User: The target is the addiction module toxin RelE from the Patescibacteria group.

Target sequence: MYHKHYTKRFQKSFKKVIRSGKIKREEVEFVINILASGDKLAPNYQDHPLHGRFDGFRECHVKGDLLLMYYIKNQELVLVLFDIGTHSELF

Starting nanobody, numbered sequentially: QVQLQESGGGLVQAGGSLRLSCAASGRNSSLNQMGWFRQAPGKEREFVAAVILEVDDTYYADSVKGRFTISRDNAKNTVFLQMNSLKPEDTAVYYCAGSKSFSVRFYTSKFDYWGKGTQVTVSS

Advisor: Every structure and effect on binding here is a computational prediction, not a measurement.

User: The binder's Phe102, in CDR3, packs on the target's Phe54, Phe57 and Phe82 and shares a backbone hydrogen bond with its Arg53. Is F102R favourable for binding?

Advisor: No, it is predicted to be unfavourable, and the starting sequence remains the working design. The variant cannot be placed reliably on the target. In this setting, a charged side chain probably substitutes poorly for a ring among aromatic neighbours.

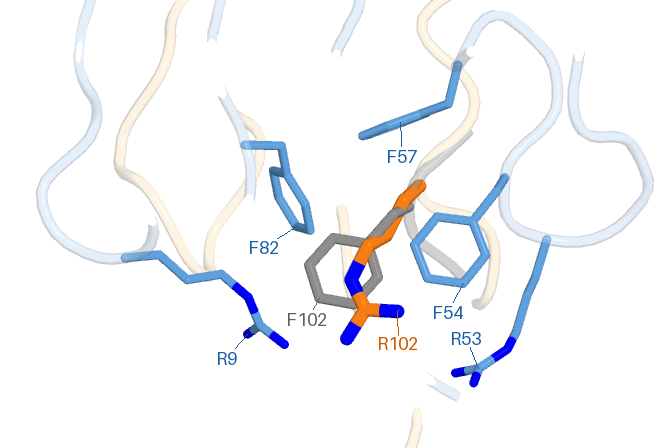
F102R near the target's Arg53, Phe54, Phe57 and Phe82, with the old side chain gray, the new one orange and target residues blue. Dashes in these pictures mark polar contacts in a single prediction; the text counts only contacts that most of the models share.

User: The binder's Ser103 hydrogen-bonds to the backbone of the target's Arg53 and Asp55. Can the S103T variant out-bind the working design?

Advisor: No, the prediction is a tie, so serine stays. Threonine keeps the bond to Asp55 and loses the one to Arg53. Its similar size and hydroxyl may be enough here.

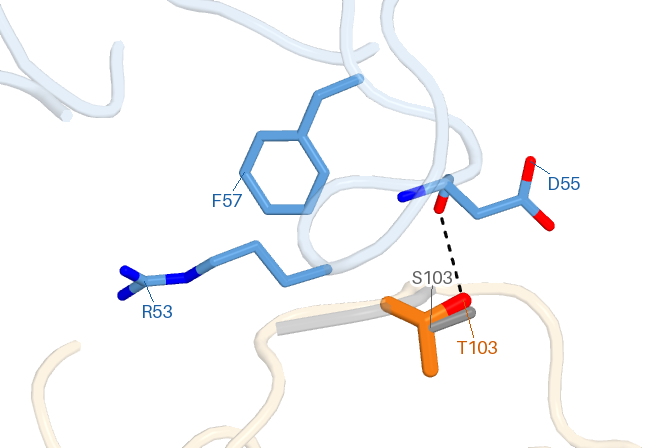
S103T with the target's Arg53, Asp55 and Phe57.

User: The binder's Val104 lies against the target's Gly56, Phe57 and Tyr71, its backbone bonded to that of Asp55. Would V104T disrupt binding?

Advisor: No, it enhances predicted binding and joins the working design. Threonine keeps those contacts except Gly56. The binder's Phe102 gains a backbone bond to the target's Phe54, while the binder's Ser103 loses its bond to the target's Arg53. Threonine has valine's branched shape with added polarity, which may let the loop settle better.

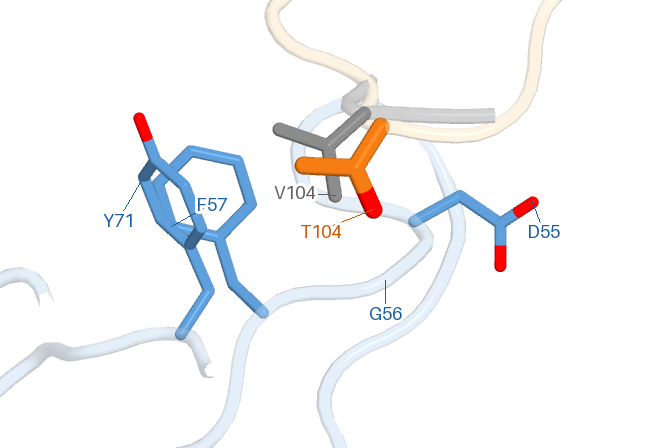
V104T with the target's Asp55, Gly56, Phe57 and Tyr71.

User: The binder's Phe102 now has backbone bonds to the target's Arg53 and Phe54, and still rests on the three phenylalanines. Would F102R mature affinity in this background?

Advisor: No, predicted affinity erodes sharply, and the edit is dropped. No dependable binding arrangement emerges. This version of the loop apparently still relies on the ring's packing.

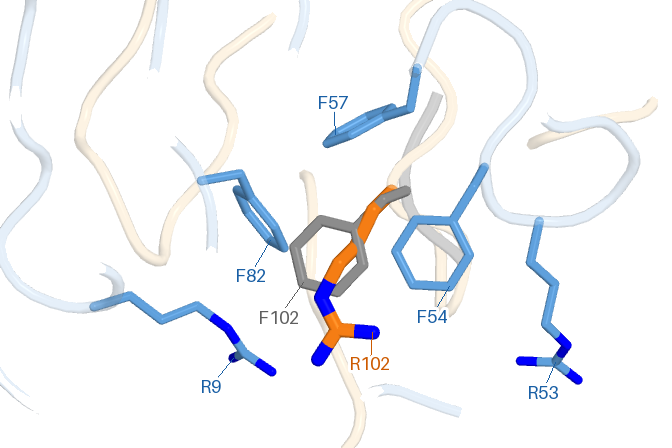
F102R with the target's Arg9, Arg53, Phe54, Phe57 and Phe82.

User: The binder's Gln33, in CDR1, has no lasting contact with the target. Is Q33I a favourable change?

Advisor: It is predicted to be neutral and is not kept. Isoleucine makes no consistent contact either, so its hydrophobic surface presumably has nothing on the target to cover.

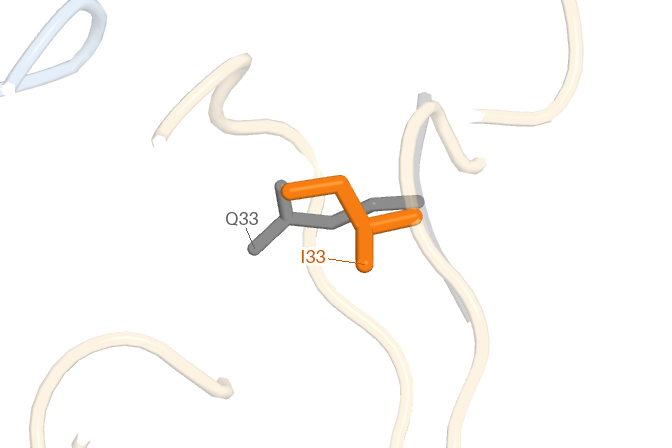
Q33I, with no target residue close enough to draw.

User: The binder's Ile52, in CDR2, grazes the target's Tyr71, its Lys100 grazes the target's Arg53, and its Phe102 sits on the aromatic patch. Can a variant with I52V, K100Y and F102K out-bind the working design?

Advisor: No, it falls far short in the prediction, with no reliable placement, and all three are discarded. A positive charge at 102 echoes the earlier arginine variants, but the loss cannot be assigned to one edit.

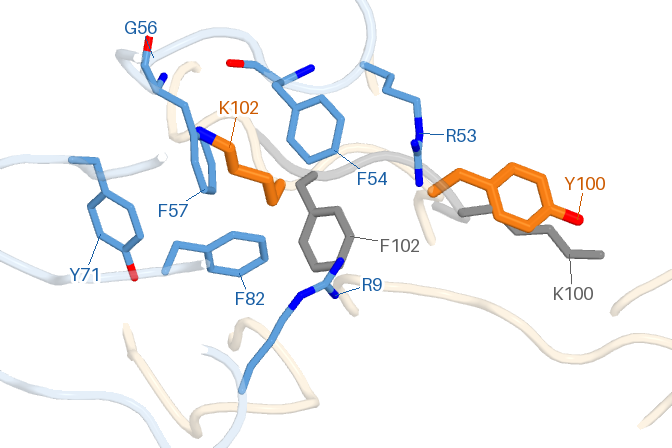
F102K and K100Y overlaid on the earlier design's pose, near the target's Arg53, Phe54, Phe57 and Phe82.

User: The binder's Asp57, in CDR2, packs against the target's Tyr71 and Lys73, hydrogen-bonding to the first and forming a salt bridge with the second. Would D57H disrupt binding?

Advisor: Yes, modelled binding is disrupted, so aspartate stays. Histidine keeps the packing and the Tyr71 bond, and also reaches the target's His5 and Val80. However, the salt bridge goes, as does the backbone bond from the binder's Phe102 to the target's Phe54. Charge pairing seems to be worth more than the added contacts.

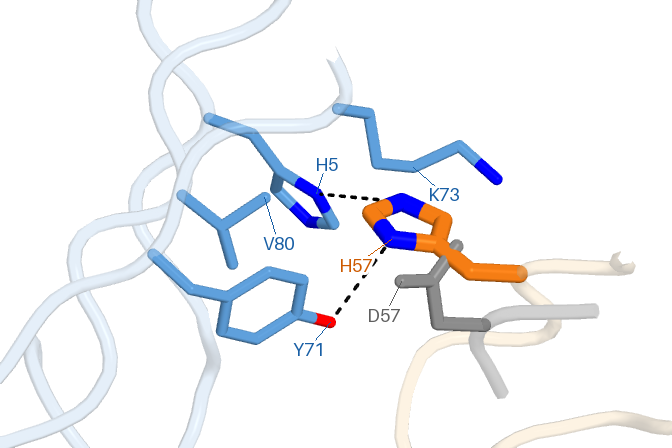
D57H with the target's His5, Tyr71, Lys73 and Val80.

User: The binder's Tyr59 leans on the target's Lys73, its Phe102 covers the aromatic patch, and its Ser103 bonds to the backbone of the target's Asp55. Would Y59W, F102R and S103T together mature affinity?

Advisor: Yes, predicted affinity rises greatly, and all three enter the working design. Trp59 spans the target's Tyr71 and Lys73, and Thr103 hydrogen-bonds to the target's Asp55. Arg102 packs on the target's Phe54 and Phe57 and makes backbone bonds with Arg53 and Asp55, despite the nearby positive charges of Arg9 and Arg53.

Arg102 leaves the target's Phe82, which the binder's Glu54 now touches. The binder's Ile52 and Val55 gain the target's Phe57 and Arg9, respectively, while its Arg105 and Lys110 lose packing on the target's Asp55. Broader CDR2 packing may make arginine acceptable at 102, but no single edit can take the credit.

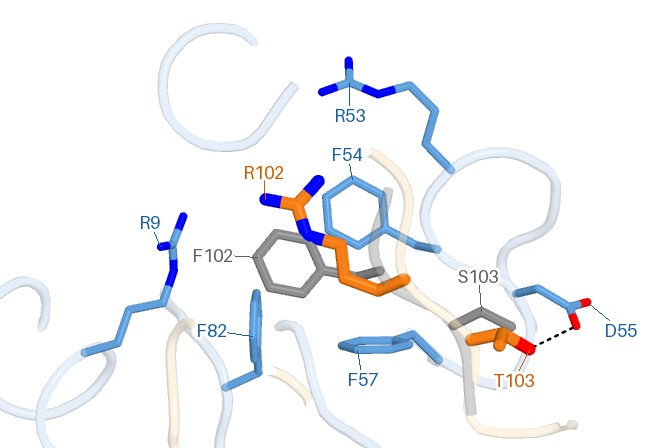
F102R and S103T with the target's Arg9, Arg53, Phe54, Asp55 and Phe57.

User: The binder's Asp57 still holds the target's Tyr71 and Lys73. Is D57Y favourable?

Advisor: No, it is predicted to be strongly unfavourable and is set aside. The variant finds no convincing position on the target. Like histidine, tyrosine removes the negative charge facing Lys73, and its bulk may add crowding.

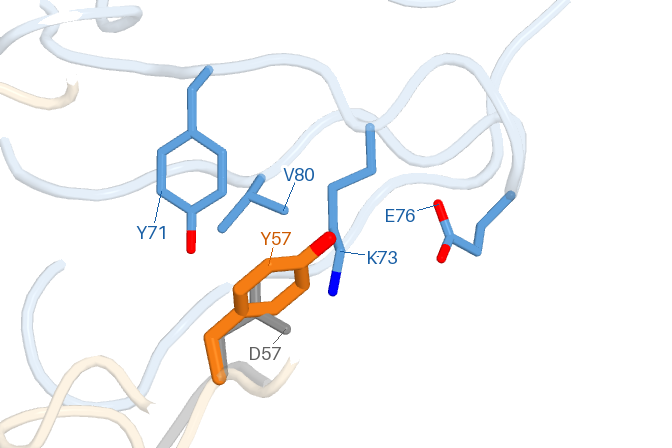
D57Y overlaid on the earlier design's pose, near the target's Tyr71, Lys73, Glu76 and Val80.

User: The binder's Val55 touches the target's Thr7, Arg9 and Phe82. Its Thr58 makes a backbone hydrogen bond to the target's Lys73, and its Trp59 covers Tyr71 and Lys73. Can V55Y, T58Q and W59T together out-bind the working design?

Advisor: No, they are expected to fall far short, and none is kept. Tyr55 trades Thr7 for a hydrogen bond and packing with the target's Asp83. Gln58 keeps the backbone bond, but Thr59 only brushes the surface tryptophan covered. The binder's Asp57 loses its salt bridge, and its Asp62 comes near the target's like-charged Glu76. A loosened hold around Lys73 is a plausible cause, though the edits are not separated.

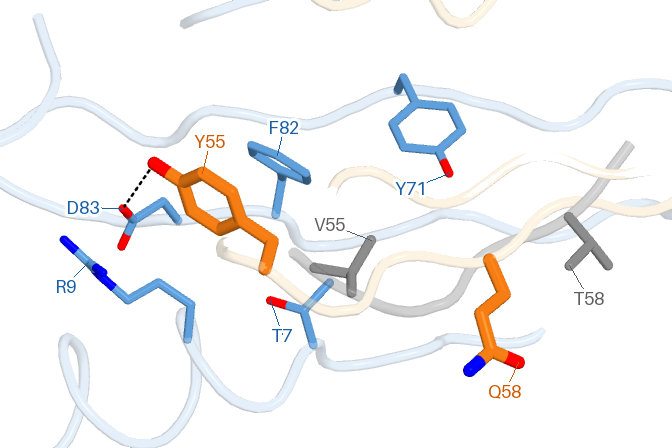
V55Y and T58Q with the target's Thr7, Arg9, Phe82 and Asp83.

User: The binder's Ile52 and Thr104 both pack on the target's Phe57 and Tyr71, and its Asp57 pairs with the target's Lys73. Would I52E, D57N and T104I together disrupt binding?

Advisor: Yes, severely, according to the prediction, so the working design stands. There is no trustworthy complex to inspect. Asparagine cannot form the salt bridge, which fits the other losses at 57, but either accompanying edit could contribute.

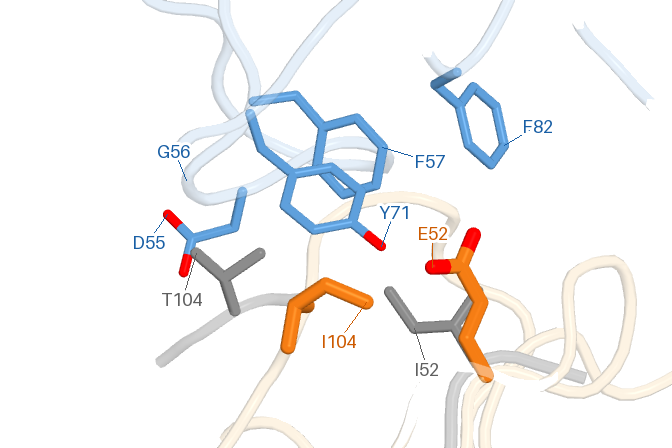
T104I and I52E overlaid on the earlier design's pose, near the target's Phe57, Tyr71 and Phe82.

User: Besides that packing, the binder's Thr104 shares a backbone bond with the target's Asp55. Would T104S mature affinity?

Advisor: No, computed affinity drops steeply, and threonine stays. The variant has no well-defined placement. Serine keeps the hydroxyl but lacks the methyl group, suggesting that the compact branch shared by valine and threonine matters against the target's Phe57 and Tyr71.

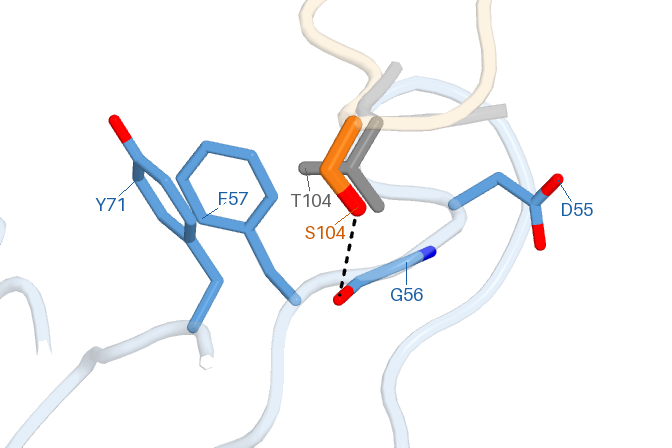
T104S with the target's Asp55, Gly56, Phe57 and Tyr71.

User: The binder's Ser101, in CDR3, rests against the target's Arg53. Is S101N favourable?

Advisor: Yes, it is predicted to be favourable and is carried forward. Asparagine stays on Arg53, and the binder's Thr103 gains packing on the target's Asp55. A longer polar side chain may seat the loop better, though no new hydrogen bond accounts for the gain.

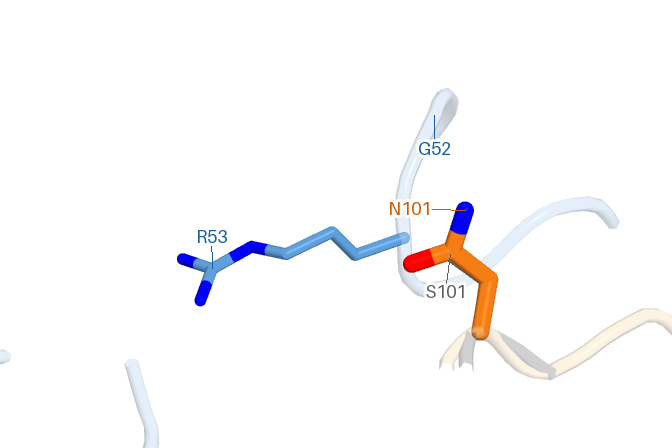
S101N with the target's Gly52 and Arg53.

User: The binder's Ser30, in CDR1, makes no consistent target contact. Can the S30N variant out-bind the working design?

Advisor: No, they tie in the prediction, and serine stays. Asparagine also remains off the interface, which probably explains the tie. The binder's Ile52 loses contact with the target's Tyr71 at no evident cost.

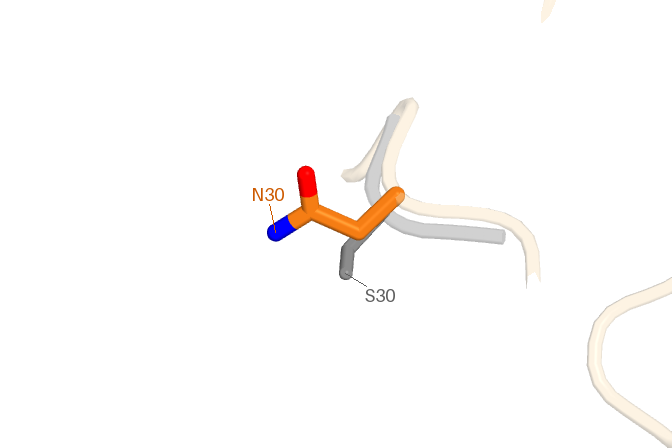
S30N, with no target residue within drawing range.

User: The binder's Glu54, in CDR2, forms a salt bridge with the target's Arg9 and packs on Arg9 and Phe82. Would E54Y disrupt binding?

Advisor: Yes, predicted binding is heavily disrupted, so glutamate is retained. Tyrosine makes no lasting target contact, and although the binder's Arg102 picks up Phe82, that does not compensate. Losing the acidic partner for Arg9 is the likely reason.

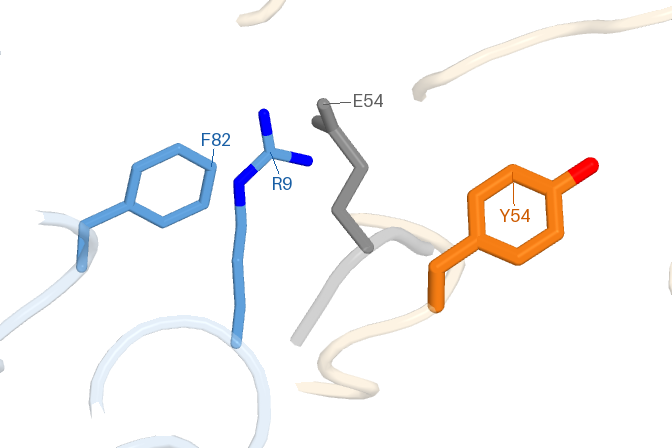
E54Y with the target's Arg9 and Phe82.

User: The binder's Asn101 lies on the target's Arg53. Would N101R mature affinity?

Advisor: No, modelled affinity stays flat, and asparagine is kept. Arginine packs on Arg53 too, despite sharing its charge. The position seems to value reach beyond serine's more than a particular charge.

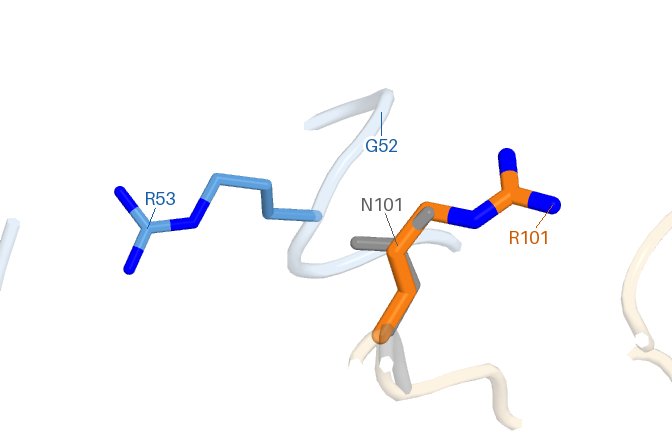
N101R with the target's Gly52 and Arg53.

User: The binder's Ile52 packs on the target's Phe57 and Tyr71. Is I52E favourable on its own?

Advisor: It is predicted to be neutral, so isoleucine stays. Glutamate moves onto the target's Phe82, as does the binder's Arg102. The binder's Thr103 and Thr104 gain hydrogen bonds to the backbone of the target's Asp55 and Gly56, while its Glu54, Val55 and Thr103 lose some packing. These exchanges appear to balance.

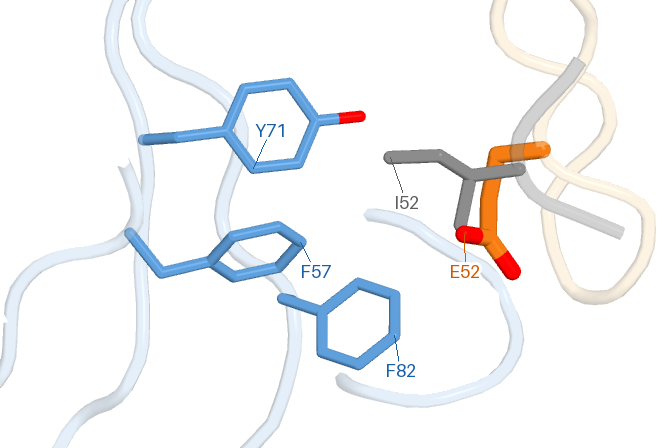
I52E with the target's Phe57, Tyr71 and Phe82.

User: Starting again from the binder's Ile52 against those two rings, can the I52S variant out-bind the working design?

Advisor: No, it is computed to fall far short and is not adopted. Serine makes no stable target contact. CDR3 also shifts around the target's Asp55: the binder's Arg102 loses its backbone bond there, and its Thr103 bonds to the backbone instead of the side chain. Since glutamate is tolerated, position 52 probably needs enough size to reach an aromatic ring more than it needs strict hydrophobicity.

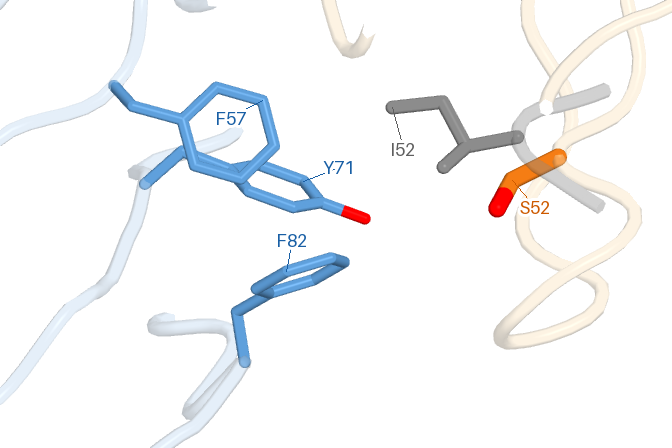
I52S with the target's Phe57, Tyr71 and Phe82.

User: The binder's Val55 touches the target's Thr7, Arg9 and Phe82, its Trp59 covers the target's Tyr71 and Lys73, and its Thr103 bonds to and packs on the target's Asp55. Would V55M, W59M and T103W together disrupt binding?

Advisor: Yes, the predicted disruption is large, and none is carried forward. The variant cannot be positioned with confidence. It removes a broad ring at 59 and replaces a small hydroxyl-bearing residue with a bulky one at 103, but the individual effects are unknown.

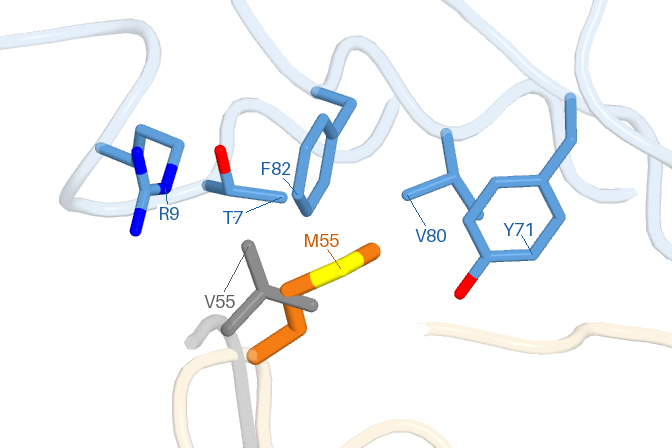
V55M with the target's Thr7, Arg9, Tyr71, Val80 and Phe82.

User: Which design comes out best, and what does this target want from a binder?

Advisor: The best carries Y59W, S101N, F102R, S103T and V104T. It is predicted to bind far better than the start, with a confidently modelled interface.

Final sequence: QVQLQESGGGLVQAGGSLRLSCAASGRNSSLNQMGWFRQAPGKEREFVAAVILEVDDTWYADSVKGRFTISRDNAKNTVFLQMNSLKPEDTAVYYCAGSKNRTTRFYTSKFDYWGKGTQVTVSS

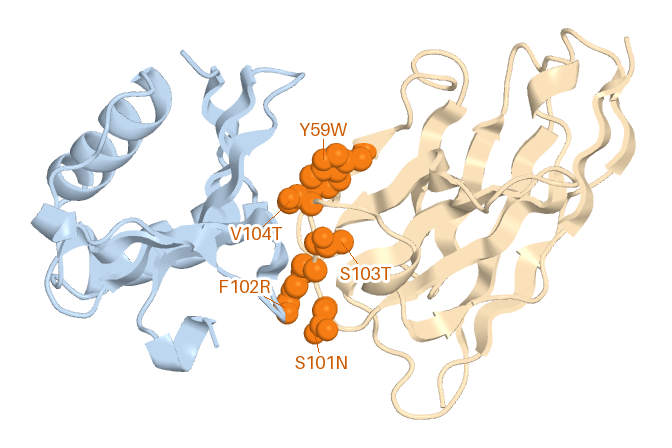
The whole final complex, with the target pale blue, the binder pale orange and side chains that differ from the start as orange spheres.

In CDR2, the predictions favour acidic residues at binder positions 54 and 57, paired with the target's Arg9 and Lys73. Position 52 needs enough bulk to reach the target's aromatic patch. The best design has compact valine at 55 and broad tryptophan at 59, though neither position is tested alone.

In CDR3, they favour backbone hydrogen bonds to the target's Arg53 and Asp55, with asparagine or arginine at binder position 101, a small hydroxyl-bearing residue at 103, and threonine at 104 against the target's Phe57 and Tyr71. The binder's Arg105 and Lys110 keep salt bridges to Asp55 in the best design. Position 102 depends on context: phenylalanine is preferred in single swaps, and arginine succeeds only alongside Trp59 and Thr103.

The predictions argue against replacing either CDR2 acid with a ring, or shrinking binder positions 52 or 104 to serine. The edits at CDR1 positions 30 and 33, away from the target, offer no predicted gain.